# A minibinder against a Mesorhizobium DUF982 protein

The starting design is a helical minibinder of 81 residues that lays two helices against a DUF982 domain-containing protein from an unclassified Mesorhizobium. Every structure and every effect on binding here comes from computation, not experiment.

Target: MHDPFFEELVVIEAKKPGGYRTLVSVSEAAIFMMDSWPEEHGQLYAAALQACTGHLTTPQQVEAARQAFLAAAEEAGLVVLDAEPVEGDTPPGCYSQAGLRLR

Starting design: HNQLLKILKKYINRRKKQGLPPHFSEEMMNIMIKFLQELVDKGDEEKIEMFLNIIKKIKDKKKIKKFIKKFIKVLKKYINN

Predicted complex (target, then binder):
């Protein structure tokens, strides 16, 4: 009933040099796009923003939104790090140390 | 569920805690107009009222005046139907 969580979290370059943000949900991705995106917006940015703000009721729609966000990030030249899938015993909102694995 | 409403509430609250007014790109404003139109088409009075309360918080930005007028036009359609 609330904020859809990604099956795989996203770790993306923040505007601060050397900084990264961990995004665990569709709403966090949308907020990141509103607050932290470069001023030049491409077509993939518009598509990702629409996908993340749309009516999401299935895991497939949530994964599609995550993929659209990743495509927009690549379009914008933002670095995205591979992260391990969130396993079932760690709540997404409580991920205090990003266990980033380079793959 | 109305994912846009949840996102807007979180974003506005985050900006308020930072002492900053909300900023919405033209892309986001167009999405908000489309969303309001969908709510009006469905006749979802509860969600329309929630969305109007969210919009009130963005009216204090002079540069979005044009988009506020578009919101009002959509609302007049709802009232007249």

The binder's helix 1 runs from target P4 and T53 past S27 and I31 to D35. Helix 2 and the loop before it cover target M34, H41, Y45, L49 and Q50. Each variant is compared with the baseline, the best design so far.

## Along helix 1

Binder Q3 rests against target P4. Does Q3M make a better or a worse binder?

Prediction: a better one, and the new baseline. M3 keeps that contact and reaches target T53 and L56, while backbone hydrogen bonds form from M3 to target G54 and from binder L4 to T53. The flexible, nonpolar side chain probably helps seat this end of the helix.

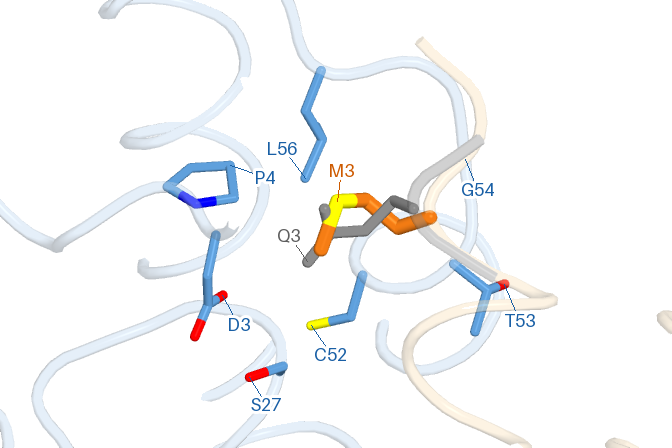
Q3M near target P4, T53, G54 and L56, with the old side chain gray, the new one orange and target residues blue. Dashes in these pictures mark polar contacts in a single prediction; a bond that most other predictions lack is treated as absent in the text.

Binder H1 bonds to the backbone of target L56, K10 to target D3 and S27, and Y11 lies on target I31, M34 and D35, which Q18 only grazes. Do H1Q, K10R, Y11E and Q18W improve on the baseline?

Prediction: no, a large step backward, with no reliable placement on the target. Swapping an aromatic ring for an acid near D35 is a plausible cause, though no change is isolated.

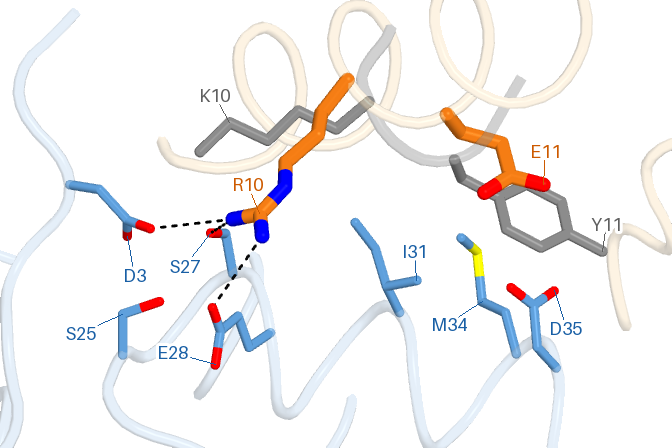
K10R and Y11E near target D3, S27, I31, M34 and D35.

Binder L4 sits on target T53 and bonds to its backbone. Does L4Y favor binding or disfavor it?

Prediction: it disfavors binding. Y4 still touches T53, but the backbone bonds from binder positions 1, 3 and 4 disappear. The bulkier ring may pry this segment away.

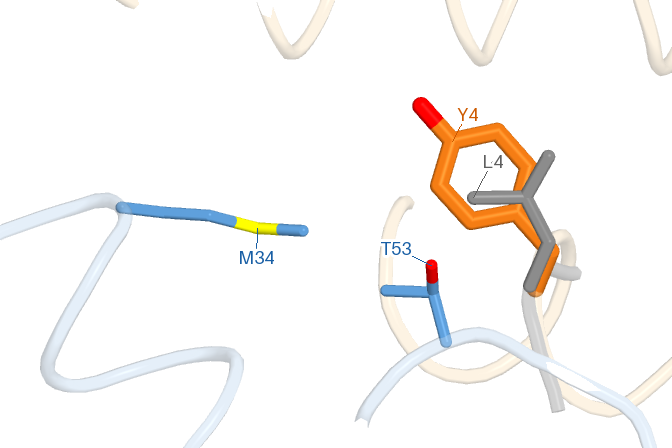
L4Y near target M34 and T53.

## Helix 1 and its polar contacts

Binder R14 forms a salt bridge with target D35 but lies near the positive target R21. Is the R14L variant a stronger binder?

Prediction: no, it binds about as well, and the baseline stays. L14 leans on D35. Losing the attraction may be offset by losing the repulsion.

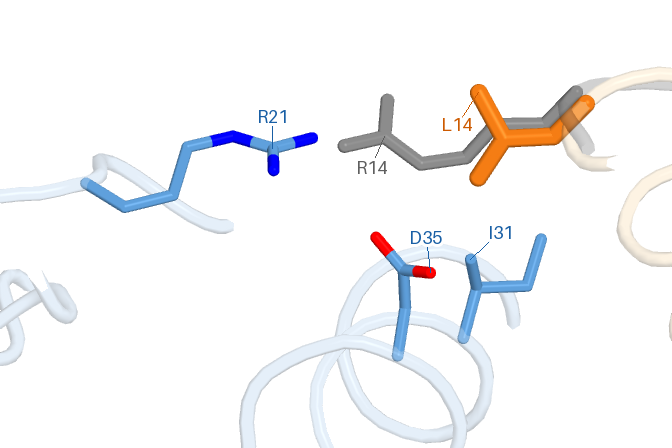
R14L near target R21, I31 and D35.

Does R14I, removing the same charge between target D35 and R21, make a better or a worse binder?

Prediction: neither, so R14 remains. I14 touches target I31 instead, again suggesting that the charge brings little net benefit.

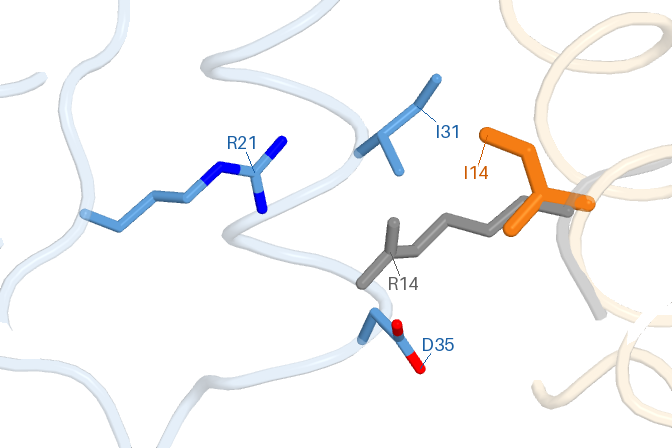
R14I near target R21, I31 and D35.

Binder M3 touches target P4, T53 and L56, R15 pairs with target D35, and F24 and M28 meet target M34. Are M3W, R15K, F24I and M28L together an improvement?

Prediction: no, a major setback. K15 and L28 preserve their contacts, but I24 loses M34, and W3 touches only target D3 and P4. Backbone bonds to target G54 and L56 vanish too, so a poor fit at either position 3 or 24 could be responsible.

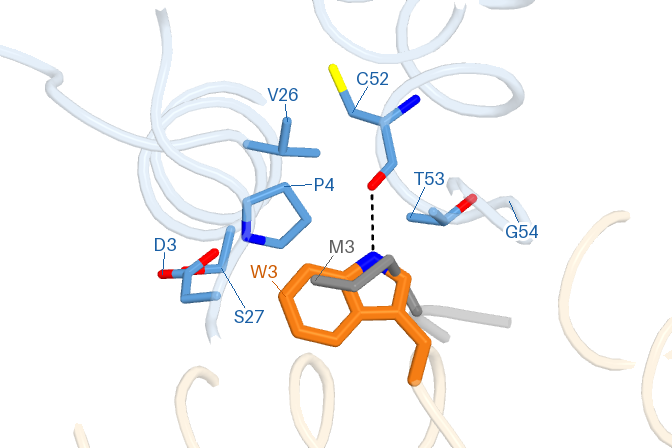
M3W near target D3, P4, T53 and G54.

Binder K6 hydrogen-bonds to the backbone of target M1 and H2. Does K6N help binding or hinder it?

Prediction: neither, it seems, and K6 stays. N6 still bonds to target H2, so a shorter polar side chain apparently suffices.

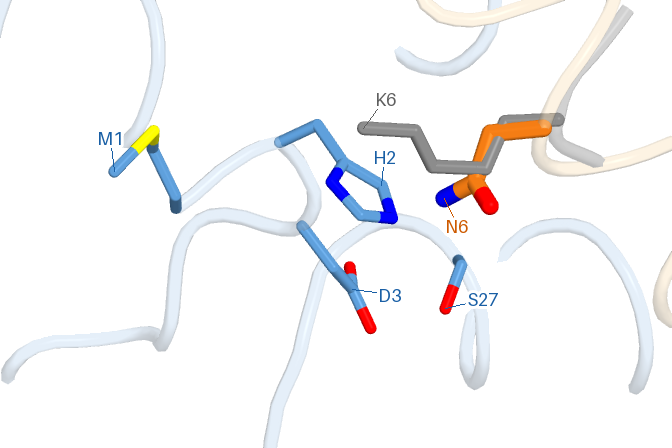
K6N near target M1, H2 and D3.

## Helix 2 and its neighbors

Binder Y11 and F24 both touch target M34, while E27 bonds to target H41 and lies against Y45 and A46. Do Y11M, F24M and E27T give a stronger binder?

Prediction: no, a much weaker one, with no dependable bound structure. Removing both rings from M34 while shortening the partner of H41 may strip away too much support.

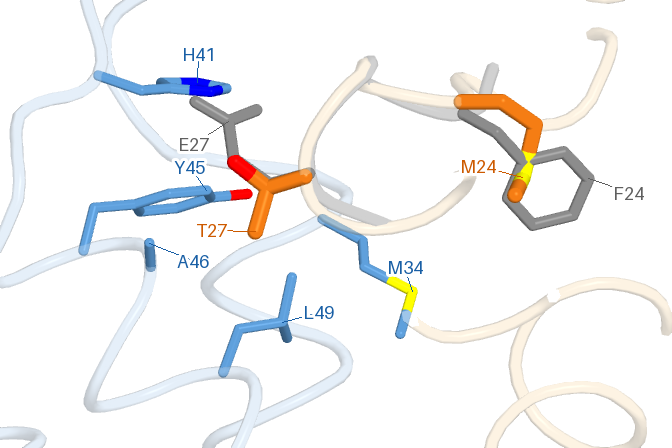
E27T and F24M near target M34, H41, Y45 and A46.

Binder I31 nestles against target L49 and Q50. Does I31V make a better or a worse binder?

Prediction: it stays comparable, and the baseline holds. V31 trades L49 for target T53, so either branched side chain seems to fit.

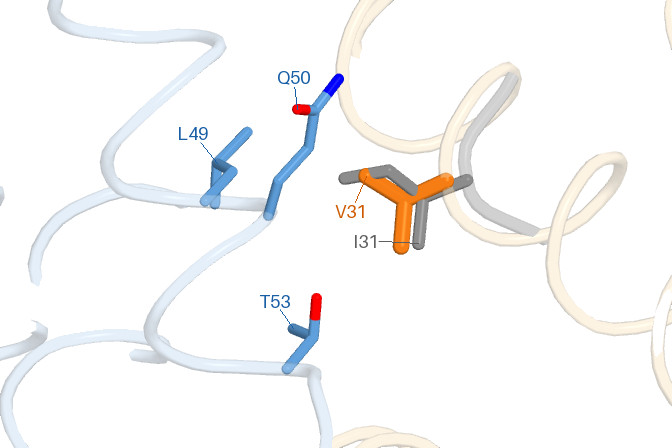
I31V near target L49, Q50 and T53.

## The N-terminal loop and the helix behind it

Binder H1 bonds to the backbone of target L56, N2 skims target T53, G54 and H55, and M50 has no lasting target contact. Do H1Q, N2H and M50E improve on the baseline?

Prediction: yes, an improvement, and all three carry forward. Q1 keeps the backbone bond and E50 stays off the interface. Binder H2 bonds to the backbone of T53 and lies against G54 and H55, a likely but unproven source of the gain.

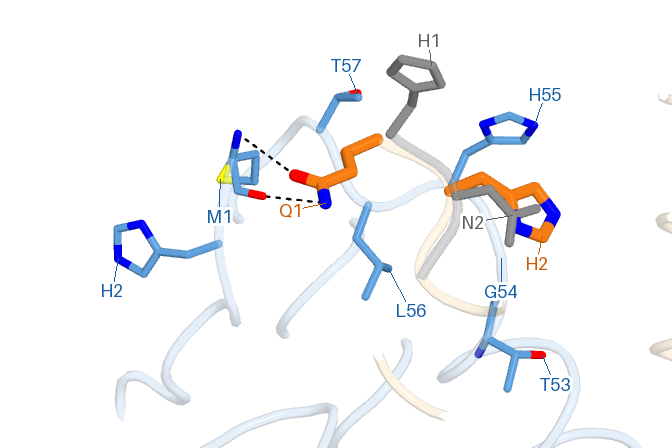
H1Q and N2H near target T53, G54, H55 and L56.

Binder I7 touches target S27, A30 and T53, and Y11 covers target I31, M34 and D35. Binder R15 pairs with D35, and S25 brushes target H41, Y45 and L49. Do I7L, Y11F, R15E and S25A favor binding?

Prediction: they disfavor it. L7 keeps only S27, F11 only M34, and neither E15 nor A25 holds a contact. Binder K10 also loses its bonds to target D3 and S27. Altered packing may shift the helix, and D35 may repel the new acid.

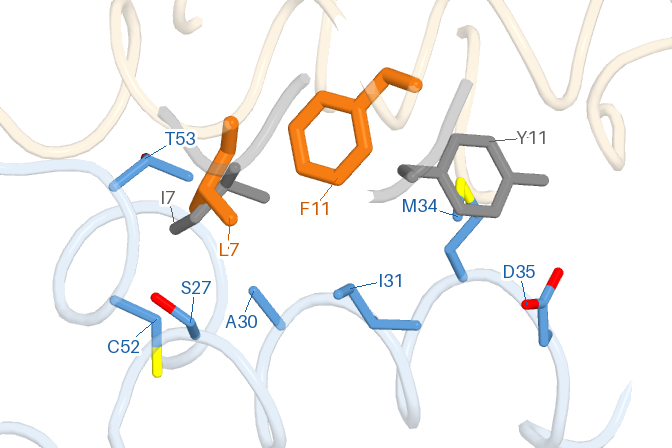
I7L and Y11F near target S27, A30, M34 and T53.

Binder I7 again sits against target S27, A30 and T53, while K9, H23 and K69 make no steady contact. Do I7V, K9Q, H23E and K69R give a stronger binder?

Prediction: yes, stronger, and this becomes the baseline. V7 keeps all three partners, and the other new residues stay off the target. Binder K6 gains contact with target D3 and R14 with D35, while R15 loses its salt bridge. Valine may fit more snugly, but the contacts do not clearly explain the gain.

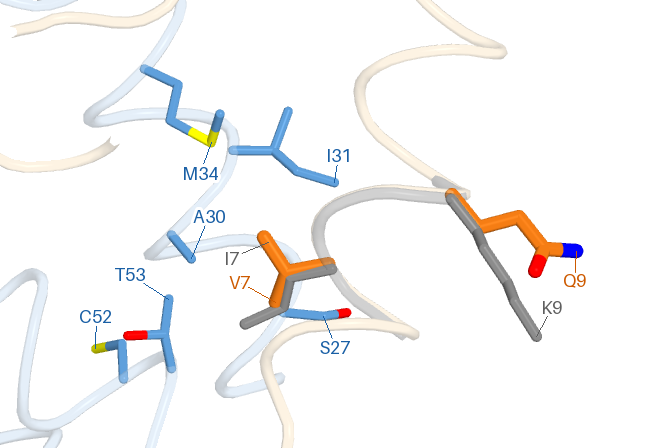
I7V and K9Q, with target S27, A30 and T53.

## The rim and outlying positions

Binder I33, E46 and N53 have no steady hold on the target. Do I33V, E46K and N53E make a better or a worse binder?

Prediction: a worse one. The replacements stay off the target too, and binder R14 merely stops packing against target D35. The contacts offer little explanation.

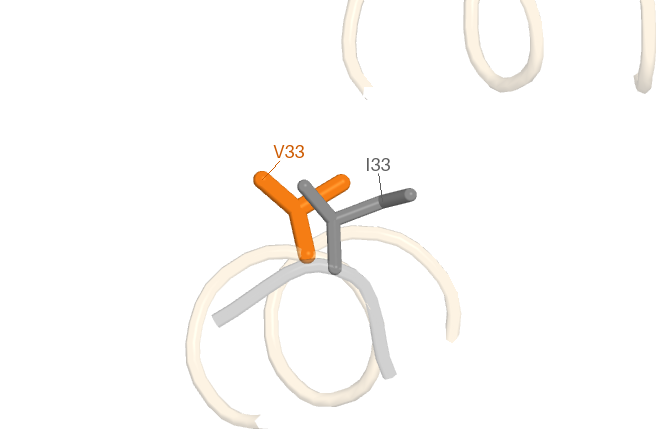
I33V, with no target residue close enough to draw.

Binder H2 and L4 bond to the backbone of target T53, R14 pairs with target D35, and F24 touches target M34. Are H2N, L4F, R14L and F24M an improvement?

Prediction: no, a long step backward. Both bonds to T53 go, M24 loses M34, and binder M3 slips off target T53 and L56. R14L was neutral alone, so suspicion falls on the others, with F4 echoing the earlier tyrosine.

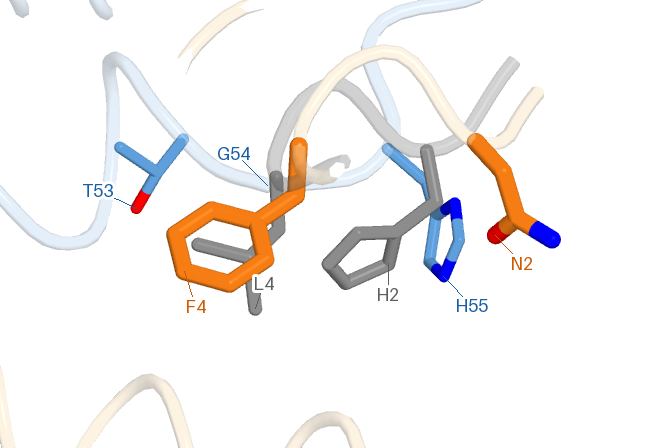
H2N and L4F near target T53, G54 and H55.

Binder R14 pairs with target D35, S25 lightly touches the region around target Y45, and E27 bonds to target H41. Do R14E, S25M and E27D favor binding or disfavor it?

Prediction: they strongly disfavor it, leaving no trustworthy bound arrangement. E14 may repel D35, and the shorter D27 may not reach H41.

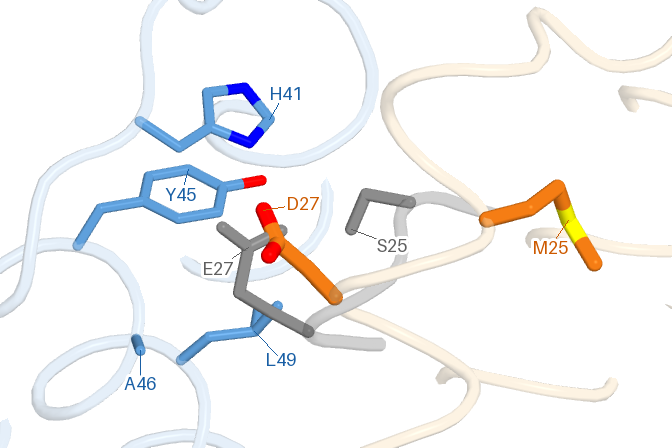
E27D and S25M near target H41, Y45, A46 and L49.

Binder K42, in helix 2, has no lasting target contact. Is the K42A variant a stronger binder?

Prediction: no, it binds about as well and is not kept. A42 also stays off the target, which fits the lack of effect.

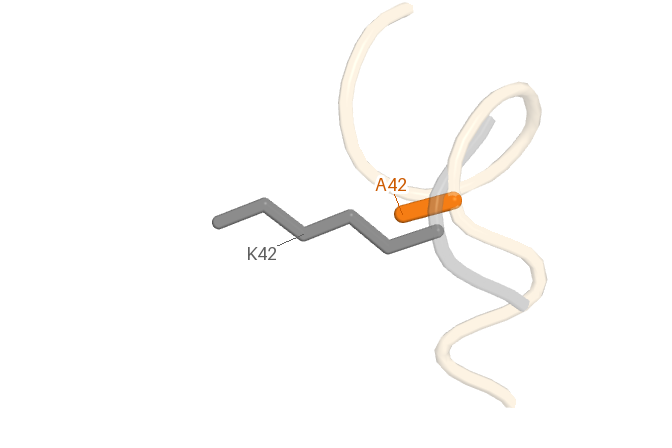
K42A, with no target residue close enough to draw.

Binder Q1 bonds to target L56, K6 touches target M1, H2 and D3, R14 pairs with target D35, and E27 bonds to target H41. Do Q1E, K6L, R14N and E27T make a better or a worse binder?

Prediction: a worse one. E1 adds contacts with target H2 and H55, but L6 loses target H2, N14 loses the salt bridge and T27 loses H41. These losses presumably outweigh the additions.

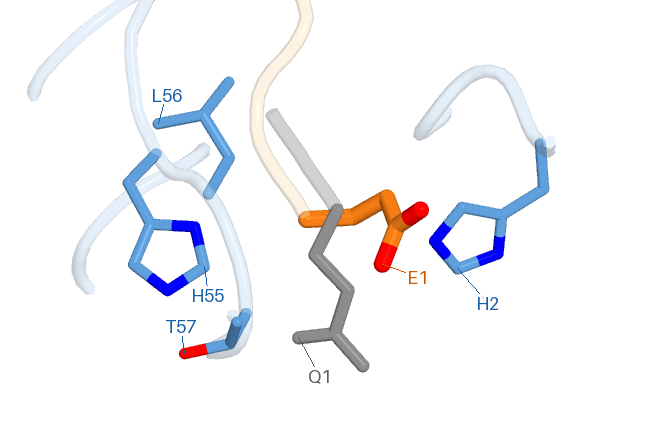
Q1E near target H2, H55, L56 and T57.

## The whole interface

The best design carries H1Q, N2H, Q3M, I7V, K9Q, H23E, M50E and K69R. It is predicted to bind far better than the start, with a confidently modelled interface.

Final design: QHMLLKVLQKYINRRKKQGLPPEFSEEMMNIMIKFLQELVDKGDEEKIEEFLNIIKKIKDKKKIKKFIRKFIKVLKKYINN

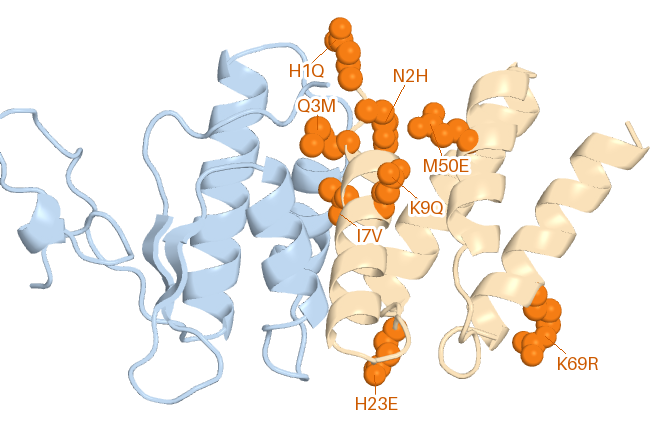
The final complex, with the target pale blue, the binder pale orange and side chains that differ from the start as orange spheres.

The predictions favor a binder whose first four residues lie closely along target T53 to L56 and hydrogen-bond to that backbone. Methionine suits binder position 3 and leucine position 4, with histidine at 2 and valine at 7 supported only in combination. Farther along, the best design keeps lysine at 10 for target D3 and S27, aromatic Y11 and F24 with M28 around target M34, and glutamate at 27 for target H41. Binder positions 6, 14 and 31 tolerate some change.

The predictions argue most directly against an aromatic ring at binder position 4. Tryptophan at 3, acids facing target D35, removing the rings at 11 or 24 and shortening E27 also look risky, though each appears only alongside other changes.